Designing a nanobody against an Acinetobacter ThiS family protein

The site posed a problem of mixed chemistry: exposed hydrophobic side chains lay among acidic residues and glycine-rich loops, so a binder had to cover a greasy surface while accommodating charges and backbone polar groups. The target was a ThiS family protein from Acinetobacter, and the binder was a nanobody, numbered sequentially rather than by an antibody scheme. All structures and binding effects here were computed, and however plausible, none was measured.

Target sequence: MAEIKIKIETYGVIERHLPKDLILSCIENGLVAEILKQISDRYPDSLKSLDRCACAIGDEIISRHQKLSKDCTLVLLSPVAGG

Starting nanobody, the first baseline: QVQLQESGGGLVQAGGSLRLSCAVSGIFSSVDAHYWYRQAPGKQRELVAIIITNGRAIYADSAKGRFTISRDNTKNTVYLQMDNLKPEDTAVYYCNALVLDVYYWGQGTQVTVSS

Predicted complex (target, then binder):
Amino acid sequence: MAEIKIKIETYGVIERHLPKDLILSCIENGLVAEILKQISDRYPDSLKSLDRCACAIGDEIISRHQKLSKDCTLVLLSPVAGG
Amino acid sequence: QVQLQESGGGLVQAGGSLRLSCAVSGIFSSVDAHYWYRQAPGKQRELVAIIITNGRAIYADSAKGRFTISRDNTKNTVYLQMDNLKPEDTAVYYCNALVLDVYYWGQGTQVTVSS
């Protein structure tokens, strides 16, 4: 199975819970949700922010059910405190 | 302390355009990100567009291709240009800003798209 590399960019409160140079690997066609779980397993303090963040690739917000088929940068955006 | 004020809402015919403004005032050094949300009656608030500190704009699927978020740093104002409006775009639009881990909200501006 091919592995792909996912670079994580963060904006907002979630930045405080994750390192700036985080790169993860997953199998080709893995779900965004599976990447988020890898992050929360490694960095448990990020779980609350991850549950509330918007996910994006390029200039488009994407679903956690979307599959990742190639190396990419996954952007995590902490959208709303308390909301 | 930061205050946000939306303006530019109103009634418009389907296919028309509006430009929303979000003026940011108060004491701050920088704004980390600006967001536009909307909430239609009986629906949950949904994220429409984001502009972050490096100028990158990110859009919800419903907005992409029709809406453009931009920022004028000289006026401390963020804009949402809405083109080809549809009745389903009818909502109260809220701007939101992230400053030093605190989110600030505007009061909202009503957009109504007829027929």
């Amino acid at each position: 199975m091919a592995e792909i590399k996912i670079k994580i960019e963060t904006y907002g409160v979630i930045e405080r819970h994750l390192p700036k140079d985080l790169i993860l690997s997953c199998i080709e066609n893995g779900l965004v949700a599976e990447i988020l779980k890898q992050i929360s397993d490694r960095y448990p303090d990020s779980l609350k922010s991850l549950d509330r963040c918007a996910c994006a690739i390029g200039d488009e917000i994407i679903s956690r059910h979307q599959k990742l088929s190639k190396d990419c940068t996954l952007v995590l955006l902490s959208p709303v405190a308390g909301g | 302390q930061v205050q946000l004020q939306e303006s530019g809402g109103g009634l418009v015919q389907a296919g028309g355009s509006l430009r929303l403004s979000c003026a940011v005032s108060g004491i701050f050094s920088s704004v980390d990100a600006h967001y536009w949300y909307r909430q239609a009656p009986g629906k949950q608030r949904e994220l429409v567009a984001i502009i972050i500190t490096n100028g990158r704009a990110i859009y919800a699927d419903s907005a992409k291709g029709r809406f453009t978020i931009s920022r004028d740093n000289t006026k401390n104002t963020v804009y949402l240009q809405m083109d080809n409006l549809k009745p389903e775009d009818t909502a109260v639009y809220y701007c939101n800003a992230l400053v030093l881990d605190v989110y600030y909200w505007g009061q909202g501006t009503q957009v109504t798209v007829s027929s």

Design 1. With R56P in CDR2, predicted recognition of the target equalled that of the baseline. The binder lost its salt bridge to target E9, while its I52 gained contact with target L77. The ion pair appeared dispensable here, and the baseline stood.

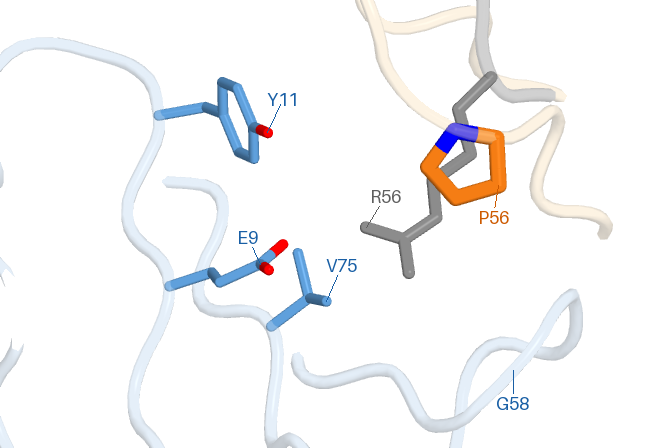
R56P near target E9 and Y11, with the old side chain gray, the new one orange and target residues blue. The close-ups each come from a single predicted structure, whose polar contacts are dashed; a bond that most other predictions lack is treated as absent in the text.

Design 2. Once I50V and I58F were made in CDR2, the modelled grip was far tighter. Binder V50 only grazed target L77, while F58 kept target A56, D59 and L77, gave up E60 and I61, and reached V75. Binder R56 also gained a hydrogen bond to target Y11. A broad ring plausibly suited this hydrophobic patch, although neither edit was tested alone. Both entered the baseline.

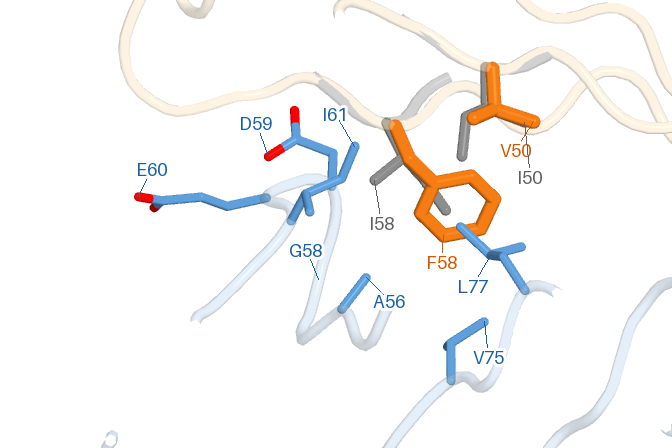
I58F and I50V beside target A56, D59, V75 and L77.

Design 3. Checked in silico, F58G with Y59K looked like a large downgrade. No reliable bound arrangement emerged, so new contacts could not be read. Glycine removed the ring covering target V75 and L77, and lysine replaced a tyrosine whose backbone had paired with target D59 and I61. Neither edit was kept.

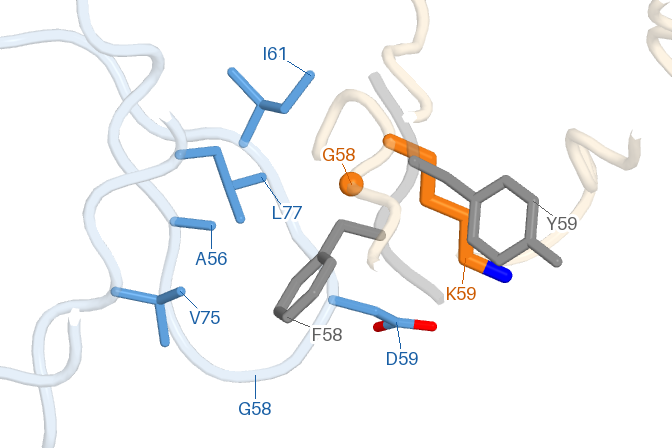
F58G and Y59K near target D59, I61, V75 and L77.

Design 4. According to the prediction, F58G with the CDR3 edit L98T made the binder far worse at holding the target. Again the model could not place it with confidence. Binder L98 had only brushed target G12, so losing the F58 ring, common to both designs, was the likelier cause. The baseline remained.

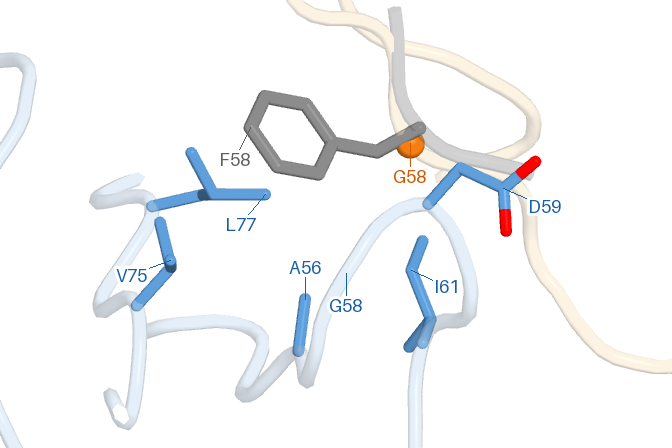
F58G beside target A56, V75 and L77.

Design 5. Y59A in CDR2 with D101E in CDR3 seemed, in the model, to hurt binding. Binder A59 kept the backbone hydrogen bonds to target D59 and I61, and E101 kept the salt bridge to target R16 while adding contact with V13. However, binder K64 lost its salt bridge to target D59, and Y35 left target P79. The pair was dropped.

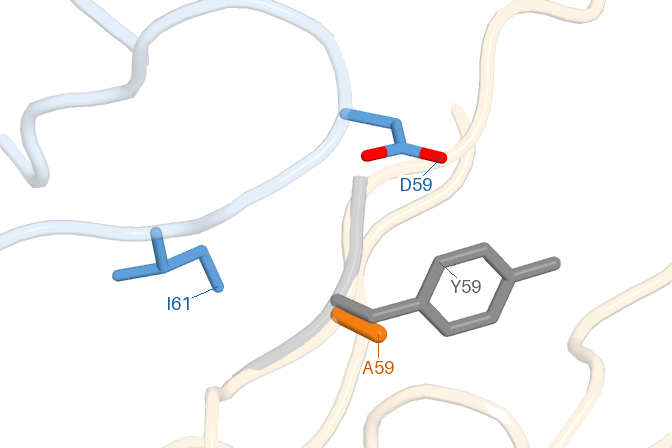
Y59A beside target D59 and I61.

Design 6. The CDR2 variant I52S performed far worse than the baseline in the calculation and was discarded. Serine still touched target Y11, but a small polar side chain presumably covered that ring less well than isoleucine. Binder Y35 and Y103 also lost target P79, and new contacts elsewhere did not compensate.

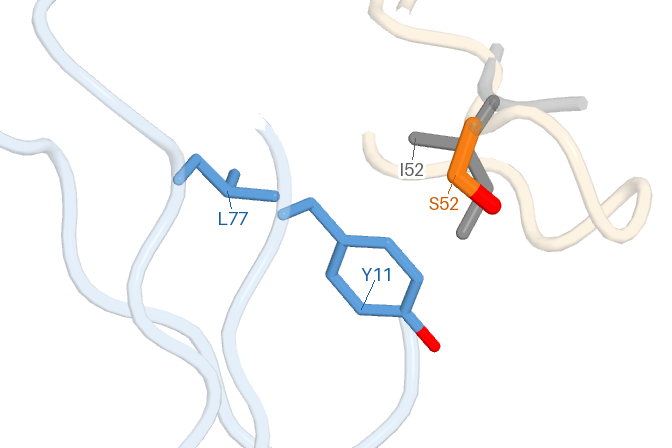
I52S near target Y11 and L77.

Design 7. With D101E alone, predicted recognition matched the baseline, which stayed in place. Either acid lay against target R16 and formed a salt bridge with it. By inference, the loss in design 5 came mainly from Y59A.

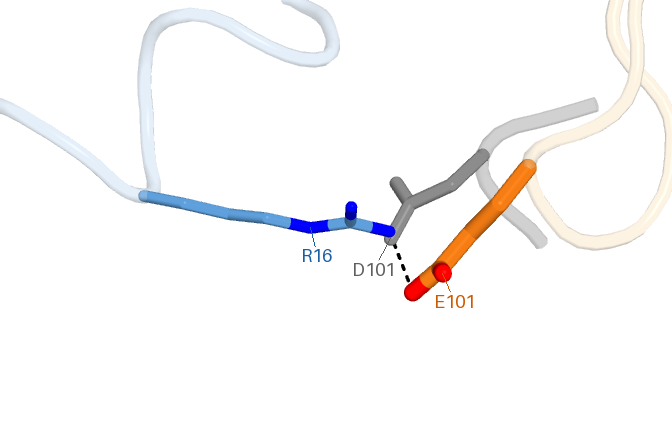
D101E beside target R16.

Design 8. After A33M in CDR1, the binder was expected to grip more tightly. Alanine had made no persistent contact, whereas methionine reached target Y11 and L77. Its long, flexible, nonpolar side chain probably filled unused space between them. Binder D101 no longer nestled against target R16, but A33M was carried forward.

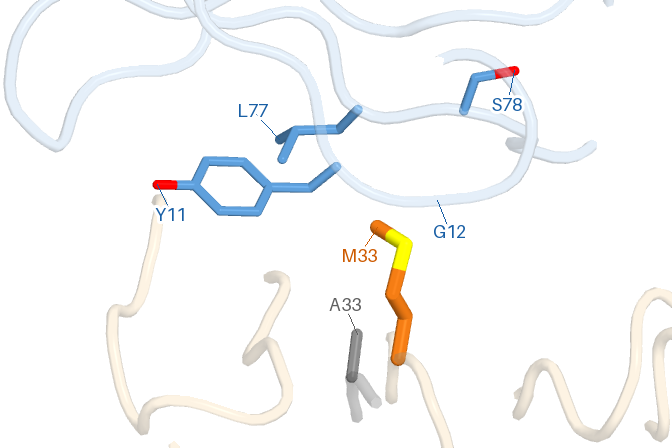
A33M near target Y11, G12, L77 and S78.

Design 9. In silico, V31I in CDR1 with L100R in CDR3 looked like a wash. Neither position engaged the target consistently before or after, which probably explained why even an added charge mattered little. Neither edit was retained.

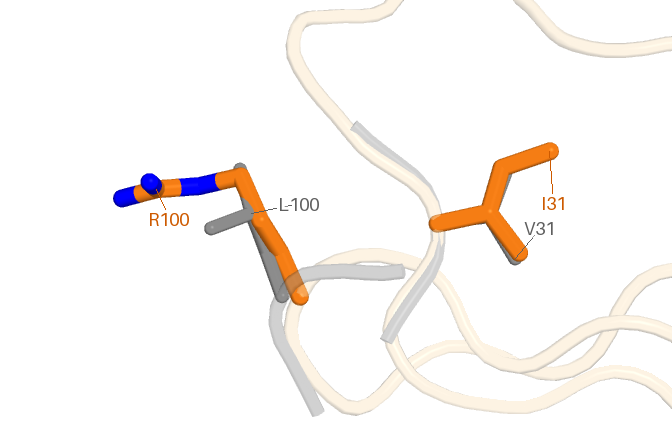
V31I and L100R, with no target residue close enough to draw.

Design 10. T53R was predicted to leave the binder no better or worse at holding the target. Although it lay in CDR2 beside binder I52, neither threonine nor arginine found a lasting partner on the target. The baseline was unchanged.

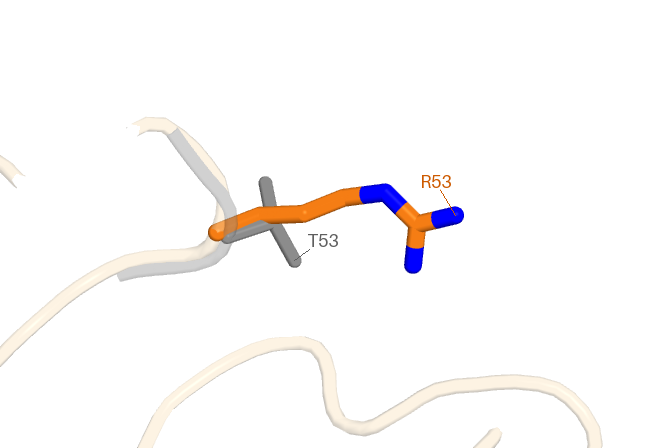
T53R, with no target residue close enough to draw.

Design 11. H34V in CDR1 with L98F in CDR3 appeared to help computed binding. Binder L98 had merely skimmed target S78, whereas F98 rested against target V13 and P79, both good partners for a ring. Binder Y103 gained target A81, and D101 lost its salt bridge to target R16. Position 34 made no sustained contact either way, but an indirect contribution could not be excluded. Both edits joined the baseline.

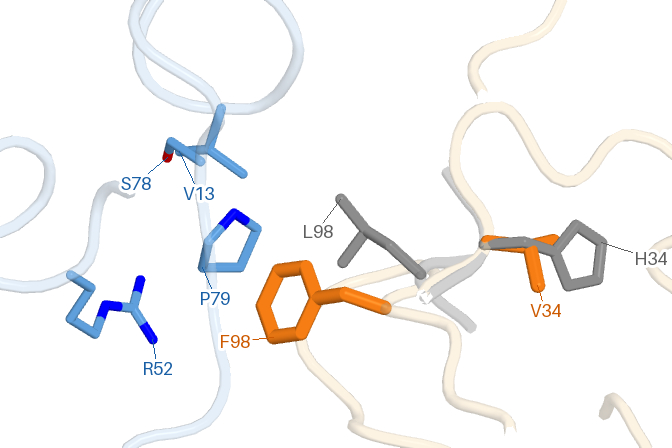
L98F and H34V, with target V13, R52, S78 and P79.

Design 12. The Y59Q variant performed worse than the baseline in the model and was set aside. Glutamine preserved the backbone bonds to target D59 and I61 but lost tyrosine's close fit against D59. As with alanine, the salt bridge from binder K64 to target D59 disappeared, suggesting that the ring helped organize this corner.

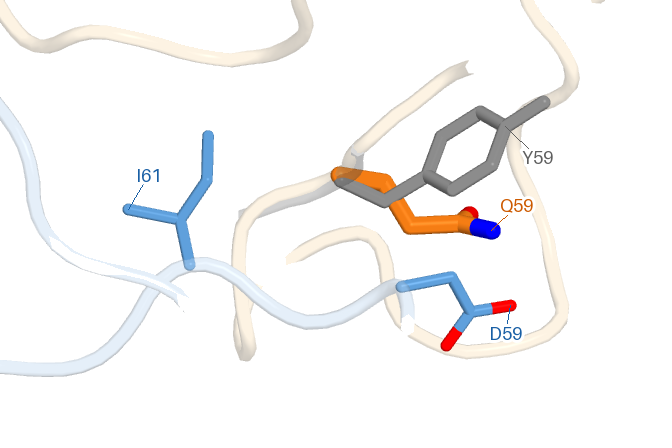
Y59Q beside target D59 and I61.

Design 13. With N54T and Y59P in CDR2, predicted recognition was far poorer. Proline has no backbone NH to donate, and the pairing with target D59 and I61 vanished. Binder Y35 and Y37 also lost hydrogen bonds to the backbone of target P79 and A81, respectively. N54T removed only a faint touch on target Y11, making proline the likelier cause. Neither edit was kept.

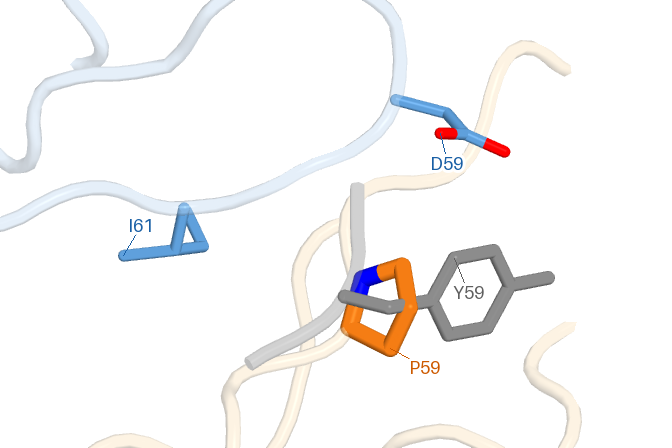
Y59P beside target D59 and I61.

Design 14. Once A57K and Y59R were made in CDR2, the modelled grip was far looser. Binder position 57 only grazed target D59 in either form. R59 kept the backbone pairing and formed a salt bridge to target D59, but binder K64 lost its own, and Y35 left target V80. Charge complementarity apparently could not replace tyrosine, though A57K may have contributed. The baseline stood.

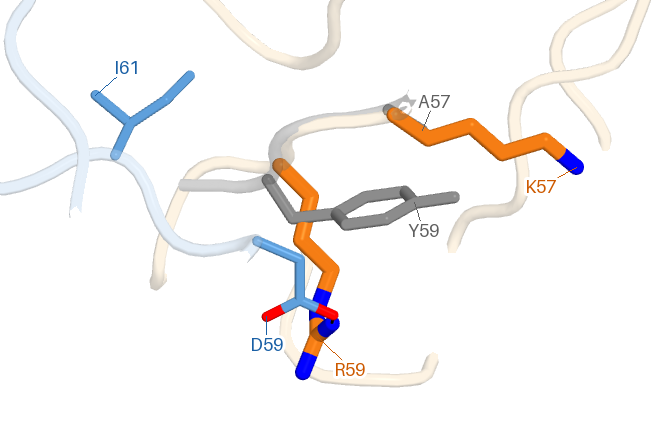
Y59R and A57K beside target D59 and I61.

Design 15. Assessed in silico, R56Y with F58L looked like a large downgrade. Binder Y56 traded polar bonds with target E9 and Y11 for contact with Y11 and V75 and a hydrogen bond to the target G58 backbone. Binder L58 kept target A56, D59 and I61 but fell short of V75 and L77. Since position 56 had earlier tolerated proline, losing the F58 ring was the more probable cause. Both edits were dropped.

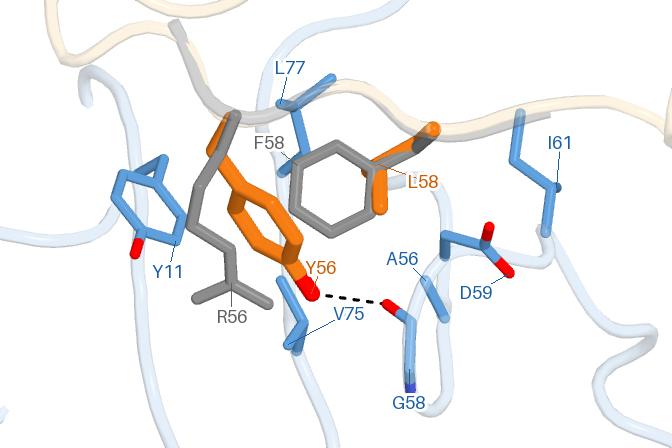
F58L and R56Y near target Y11, A56, V75 and L77.

Design 16. According to the prediction, M33R made the binder far worse at holding the target, and it was not adopted. Methionine had fitted against target Y11 and L77, whereas arginine only brushed Y11, G12 and S78. Binder F98 and Y103 lost target P79, and Y35 lost V80. A charged group probably suited this hydrophobic spot poorly.

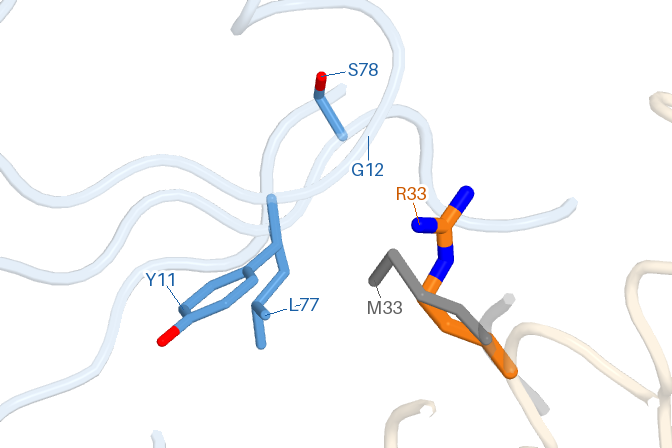
M33R near target Y11, G12, L77 and S78.

The best overall was design 11, carrying A33M, H34V, I50V, I58F and L98F. It was predicted to bind far better than the start, with a confidently modelled interface.

Final sequence: QVQLQESGGGLVQAGGSLRLSCAVSGIFSSVDMVYWYRQAPGKQRELVAVIITNGRAFYADSAKGRFTISRDNTKNTVYLQMDNLKPEDTAVYYCNAFVLDVYYWGQGTQVTVSS

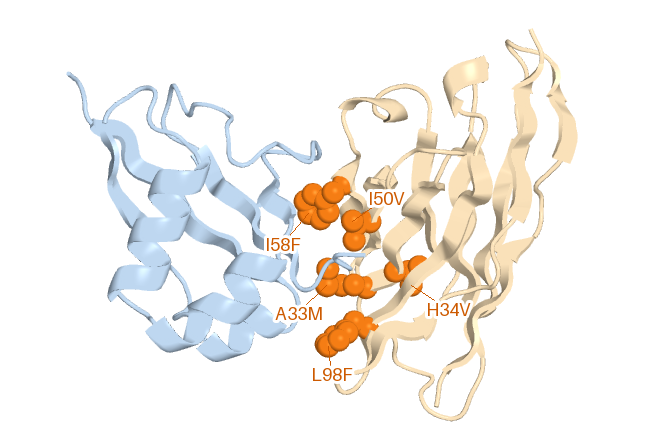
The final complex, with the target pale blue, the binder pale orange and side chains that differ from the start as orange spheres.

The predictions favored broad nonpolar coverage of this target: binder M33 against target Y11 and L77, I52 against Y11, and F58 across A56, V75 and L77. Binder F98 suited target V13 and P79, although F58 and F98 each arrived with a second edit. At binder position 59, they favored tyrosine, with its backbone paired to target D59 and I61 and binder K64 forming a salt bridge to D59. Binder Y35, Y37, Y103 and W105 held the target's P79–A81 tail, though they were never varied.

The predictions disfavored charge at binder position 33, a small polar residue at 52, and every design that removed the ring at 58 or 59. Salt bridges to target E9 and R16 appeared expendable, and the edits tried at binder positions 31, 53 and 100 offered no predicted gain.